A protein surface that mixes positive charges with small helical side chains poses a double problem: a binder must accommodate the charges while fitting closely enough to displace water. Here the target is a DUF7726 domain-containing protein from Pleosporineae, and the binder is a nanobody, numbered sequentially along its chain. All structures and outcomes below are unverified predictions, computed rather than measured.

Target sequence: MLGIKTIPAAKKVATATGKDVVPKVDDIKLAGEEDDAVEVYDTCDEIRRKINAFLKKPGVTAAAFCRAISASHHKTPKKISSTQLSAFRSKKGPYAGNTSAVFYGSYVYFEKLRIKEGKPKSKKRQEMEKIHGVRGGVVTDHLMETFICFGNERPSMDSFGRLTIHKK

Starting binder: QVQLQESGGGLVQAGGSLRLSCKASGISLRGLDLTWYRQAPGKERELVALILGEDQIKTVDSVKGRFTISRDNVQNTVYLEMNNLKPEDTAVYYCNADDLESEKEYWGQGTQVTVSS

Folding the sequences together gives this model.
Amino acid sequence: MLGIKTIPAAKKVATATGKDVVPKVDDIKLAGEEDDAVEVYDTCDEIRRKINAFLKKPGVTAAAFCRAISASHHKTPKKISSTQLSAFRSKKGPYAGNTSAVFYGSYVYFEKLRIKEGKPKSKKRQEMEKIHGVRGGVVTDHLMETFICFGNERPSMDSFGRLTIHKK
Amino acid sequence: QVQLQESGGGLVQAGGSLRLSCKASGISLRGLDLTWYRQAPGKERELVALILGEDQIKTVDSVKGRFTISRDNVQNTVYLEMNNLKPEDTAVYYCNADDLESEKEYWGQGTQVTVSS
């Protein structure tokens, strides 16, 4: 006689298993990773697009993703919180969030994932390499949120993060 | 209701050892991201060591080989074992627990570590 109805521990484990299904990429090595100096060739907006698409996949959780991108920092350990992930995702602009550990960590994770899956560089990625390659990728170590122009100048920025300063 | 309580700090001579403890109440530490930070006077708080969920341990280079983070899920406590202490390790040490699923982060009040030369 089973006098009580028991909820199997497997039922609780089953609801948690989707949180742990984020592909491991530790077997992929990128140039510069040991110094947290992988050259970044996505804008912050492209990384947000990739994050949003990735989090929609079945079995992928924000918690597992935060852990994966924390682990993508090799020189200076980073702990990426849910708040940091949300703050990055809520911004807009090619450089909005460029100094965030979320930006660098996500780029490294997705680049390793691309390589692990055998996928070629996209046309967007190839164009980013052309635009940013001379300076070693998209800047990650200082803010790009403020531009100082003379009063007869106006900046503009395209979706690749290419800055153009125009005279009026 | 949720509390993290650090203990084990104090004054120690250079070359000495301390073990910091961070006891949690009101929440289980199992499966959480656990971090020790430190802050010296006039400096920004810095990460010292972390456990990501159940499996990944990382330590900052300045303490690698000297400090060890661990978790005891039975005692609901995270530890920082500190060996070969140096005066530059002098700081307030804080524990942090991050429950990424609930989007809640918890901090202890800190414990002072002073390493005399």

Each trial edits the baseline, the best design so far.

## Trial 1: CDR3

Problem: Binder Glu103 packs on target Ser82. Is E103T a predicted gain, loss or neutral change for binding?

Solution: Neutral, and the baseline stays. Threonine also packs on Ser82, so that contact apparently needs no negative charge.

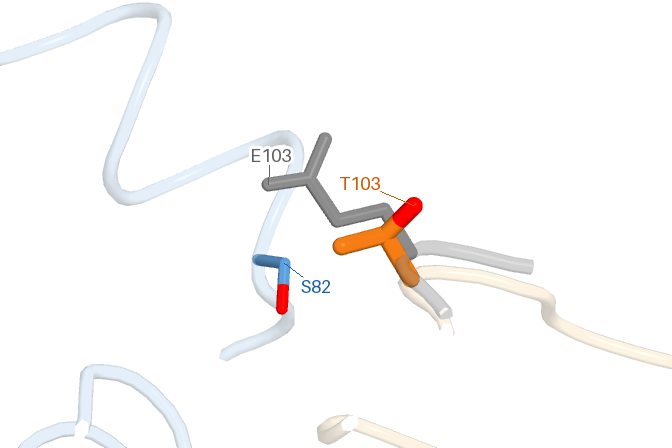
E103T beside target Ser82, with the old side chain gray, the new one orange and target residues blue. These views use one predicted model apiece and draw its polar contacts as dashes; a bond that most other predictions lack is treated as absent in the text.

## Trial 2: CDR2

Problem: Binder Leu50 grazes target Pro77, Lys78 and Lys79, while Leu52 packs on target Ser70. With L50D and L52W, is the binder predicted to hold on as well as before?

Solution: No, far less well, and no reliable bound arrangement emerges. Burying aspartate may be costly even near lysines, but neither edit is isolated.

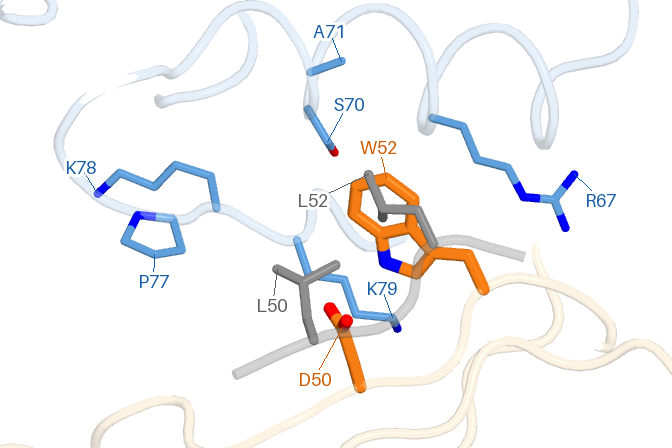
L50D and L52W with target Arg67, Ser70 and Pro77 to Lys79.

## Trial 3: CDR1

Problem: Binder Leu32 only brushes target Arg67. By your estimate, does L32I strengthen, weaken or preserve binding?

Solution: Preserves it, by this estimate, so the baseline stays. Isoleucine makes no lasting contact, and binder Lys58 loses its hydrogen bond to the backbone of target His73. Both contacts seem dispensable.

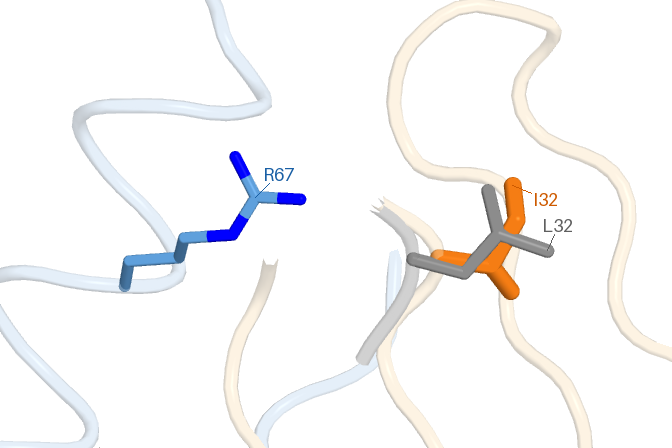
L32I with target Arg67.

## Trial 4: CDR1 and CDR2

Problem: Binder Asp33 forms salt bridges with target Arg67 and Lys79, and Leu50 skims target Pro77 to Lys79. Are D33S and L50R predicted to strengthen or weaken binding?

Solution: Predicted to weaken it greatly, leaving the placement uncertain. Removing an acid and adding a base both plausibly disfavor this positive patch.

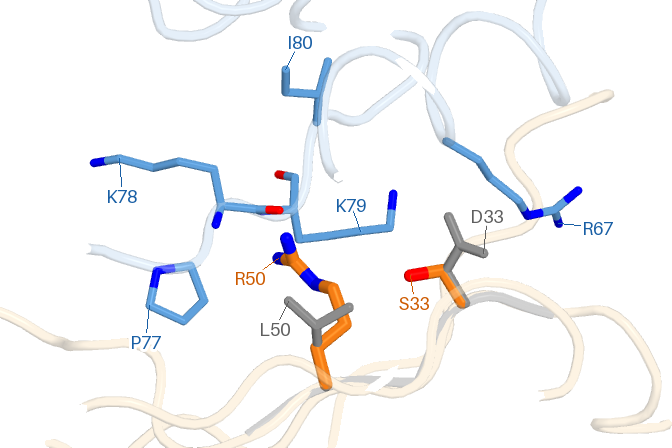
D33S and L50R laid onto the earlier pose, with target Arg67 and Pro77 to Ile80.

## Trial 5: CDR1

Problem: Binder Thr35 lies just within reach of target Lys79. Does the modelled T35R variant bind less or more avidly than the baseline?

Solution: Far less avidly, with no dependable docking. Arginine probably crowds or repels Lys79.

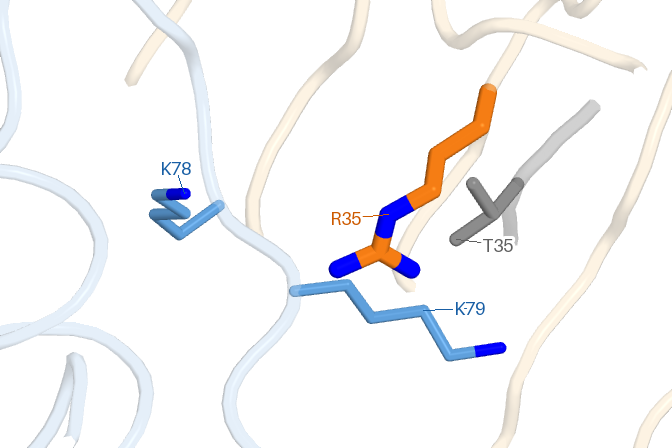
T35R with target Lys78 and Lys79.

## Trial 6: CDR3

Problem: Binder Glu103 rests against target Ser82. What would you expect from E103S?

Solution: Expect stronger binding, probably; this becomes the baseline. Serine scarcely reaches Ser82, while binder Asp55 gains a salt bridge to target Lys19. That distant bridge may help, but the local contacts do not explain the gain.

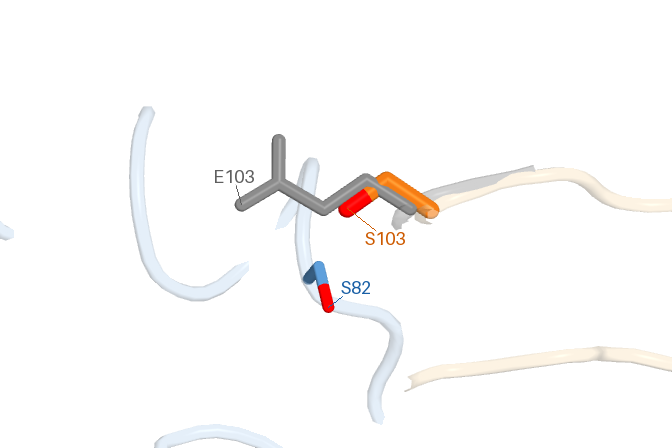
E103S with target Ser82.

## Trial 7: CDR3

Problem: Binder Glu101 grazes target Ala63. Is E101Y a predicted gain, loss or neutral change?

Solution: Loss. Tyrosine likewise only grazes Ala63, while binder Asp55 loses its bridge to target Lys19 and binder Leu100 stops packing on target Arg67. The ring may disturb the loop without adding useful contact.

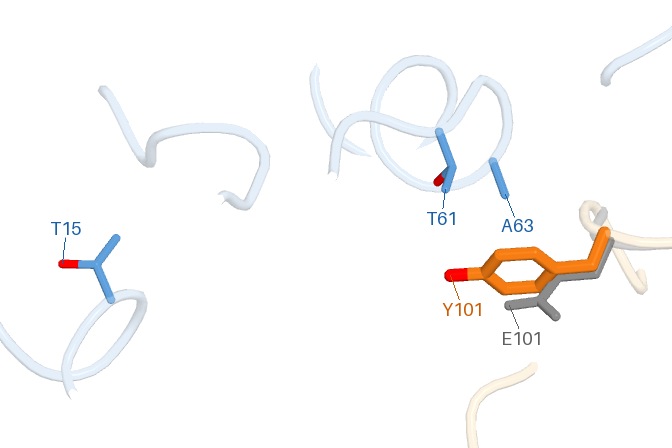
E101Y with target Thr15, Thr61 and Ala63.

## Trial 8: CDR2

Problem: Binder Leu50 brushes target Lys78 and Lys79, and Leu52 lies against target Ser70. With L50P and L52R, does the modelled binder hold on as well?

Solution: No, much less well, and its position becomes unclear. Proline could distort the binder's strand, and arginine could repel target Arg67; either might suffice.

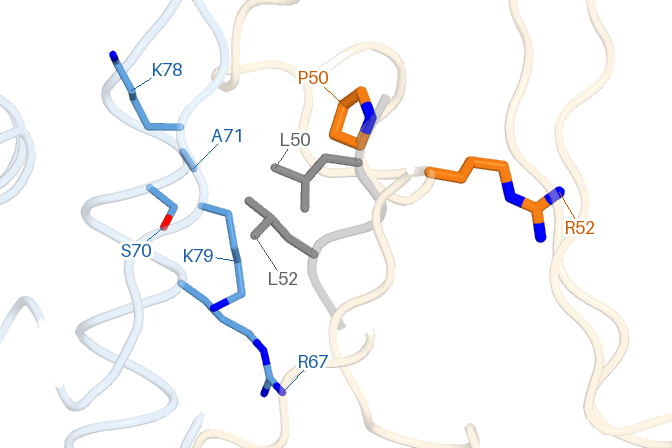
L50P and L52R laid onto the earlier pose, with target Arg67, Ser70, Lys78 and Lys79.

## Trial 9: CDR2

Problem: Binder Gly53 skims target Arg67, and Asp55 forms salt bridges with target Lys19 and Lys24. Would you estimate that G53S with D55N strengthens, weakens or preserves binding?

Solution: Weakens, by this estimate. Ser53 packs on Arg67 and binder Leu52 reaches target Lys79, but neutral Asn55 keeps no stable contact. The lost bridges, or glycine's lost flexibility, may outweigh the added packing.

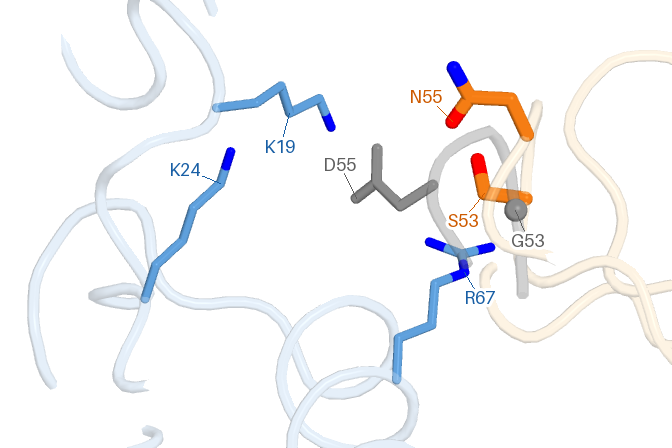
G53S and D55N with target Lys19, Lys24 and Arg67.

## Trial 10: CDR1

Problem: Binder Thr35 still lightly touches target Lys79. With Ser103 now in the binder, is T35R predicted to strengthen or weaken binding?

Solution: Predicted to weaken it sharply, again without a trustworthy bound arrangement. The repeat suggests that a long, positive side chain does not suit this spot.

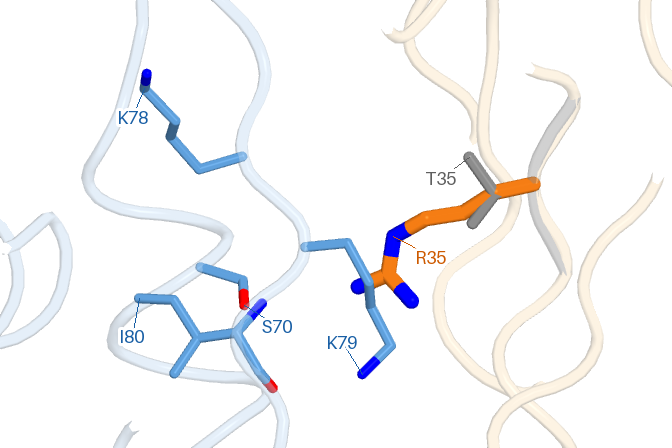
T35R laid onto the earlier pose, with target Ser70 and Lys78 to Ile80.

## Trial 11: CDR2 and CDR3

Problem: Binder Gln56 grazes target Ala71. Binder Leu100 packs on target Ala63, Cys66, Arg67 and Ser81, with a backbone hydrogen bond to Ser82. With Q56E and L100V, is modelled binding less or more avid?

Solution: Less avid. Glu56 finds no regular partner. Val100 packs on target Ala62, Ala63, Cys66 and Ser82, giving up Arg67, Ser81 and the hydrogen bond. Salt bridges from binder Asp55 and Asp61 to target Lys19 and Lys75, respectively, also vanish. Valine may be too small, though Q56E could contribute.

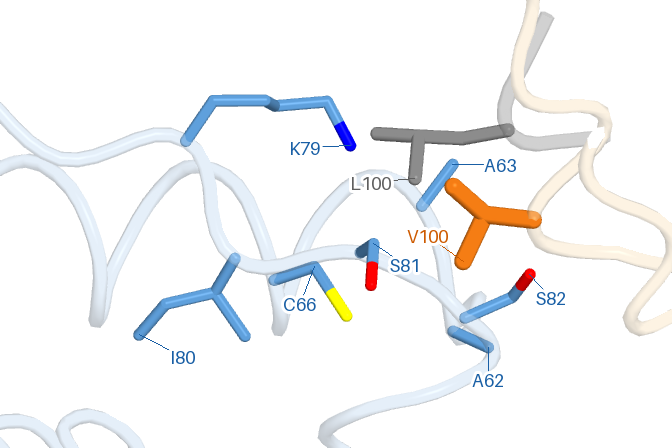
L100V with target Ala62, Ala63, Cys66 and Lys79 to Ser82.

## Trial 12: CDR1 and CDR3

Problem: Binder Gly31 makes a backbone hydrogen bond to target Arg67, and Leu100 sits between target Ala63, Cys66, Arg67 and Ser81, bonding to Ser82. What would you expect from G31L with L100F?

Solution: Expect stronger binding, probably; both edits enter the baseline. Leu31 has no persistent contact, while Phe100 covers target Ala62, Ala63, Cys66, Ser81 and Ser82. Both hydrogen bonds go, as do the same two bridges as in trial 11 and binder Leu52's packing on target Ser70. The ring plausibly compensates by filling this patch better, although neither edit is tested alone.

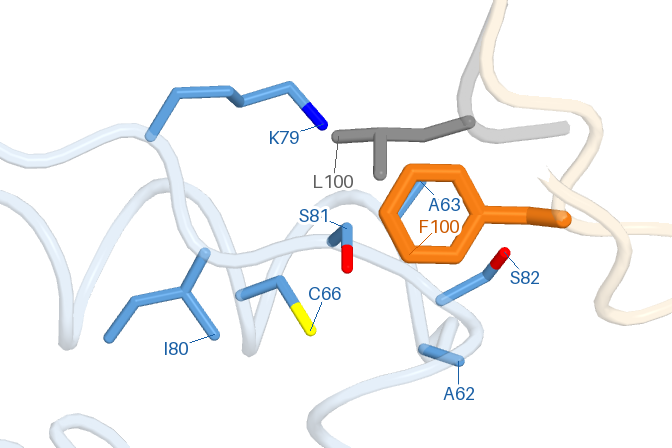
L100F with target Ala62, Ala63, Cys66 and Lys79 to Ser82.

## Trial 13: CDR2

Problem: Binder Leu50 brushes target Lys79, and Leu52 now packs on target Arg67. Is L50V with L52W a predicted gain, loss or neutral change?

Solution: Gain, and both are kept. Val50 packs on Lys79 and Trp52 on Arg67. Valine suits a strand and can meet lysine's hydrocarbon stem, while tryptophan offers arginine a broad aromatic face. Trial 2 also included L52W, so its effect likely depends on residue 50 or the intervening edits.

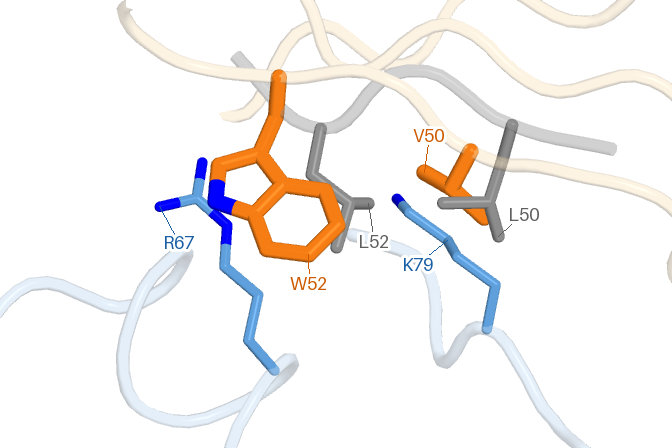
L50V and L52W with target Arg67 and Lys79.

## Trial 14: CDR3

Problem: Binder Ser103 skims target Ser82, Thr83 and Ser86. Is the S103T variant predicted to hold on as well?

Solution: Yes, and even better, making it the baseline. Thr103 packs on Ser82 and Thr83, and binder Gln56 gains a hydrogen bond to target Arg67. The added methyl may fill a gap. Since threonine was neutral against glutamate in trial 1, its benefit seems to depend on the surrounding edits.

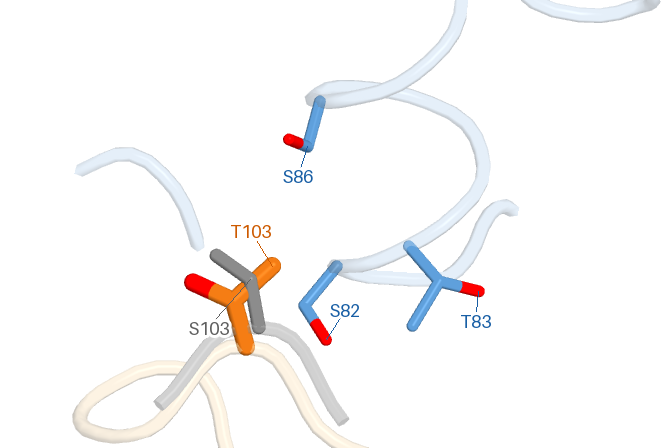
S103T with target Ser82, Thr83 and Ser86.

## Trial 15: CDR1 and CDR2

Problem: Binder Thr35 grazes target Lys79, and Lys58 grazes target Pro77. Would you estimate that T35D with K58R strengthens, weakens or preserves binding?

Solution: Weakens it greatly, by this estimate. Asp35 packs on Lys79 without a salt bridge, and Arg58 makes no sustained contact. Binder Asp33 gains a bridge to target Arg67, but binder Gln56 loses its bond there. Position 35 may tolerate either charge poorly, though K58R could share the blame.

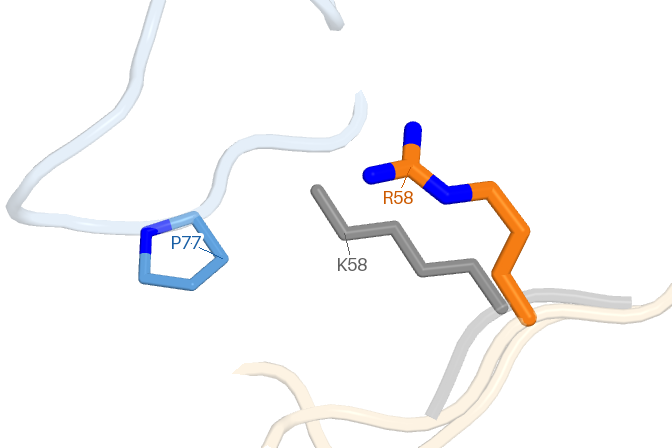
K58R with target Pro77.

## What this target wants

The best design comes from trial 14, carrying G31L, L50V, L52W, L100F and E103T. It is predicted to bind far better than the start, with a confidently modelled interface.

Final binder: QVQLQESGGGLVQAGGSLRLSCKASGISLRLLDLTWYRQAPGKERELVAVIWGEDQIKTVDSVKGRFTISRDNVQNTVYLEMNNLKPEDTAVYYCNADDFESTKEYWGQGTQVTVSS

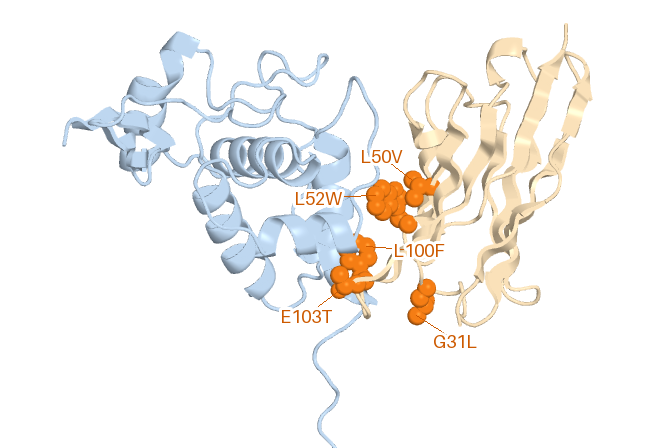
The final complex, with the target pale blue, the binder pale orange and side chains that differ from the start as orange spheres.

The predictions favor surrounding target Lys79 with both acids and nonpolar groups: binder Asp33 and Asp98 form salt bridges, while Val50 and Trp52 pack against it. Binder Trp52 and Gln56 engage target Arg67, and framework Leu47 and Val60 cover target Pro77.

In the binder's CDR3, they favor an aromatic residue at 100 against target Ala62, Ala63 and Cys66, and a compact threonine at 103. Binder Asp98 and Glu105 supply hydrogen bonds along target Ser81 to Thr83.

They disfavor arginine at binder position 35 and tyrosine at 101. Paired edits also caution against aspartate at 35, charge or proline at 50, arginine at 52, valine at 100 and removing Asp33. Even on this positive surface, an acid seems useful only where it can reach a partner.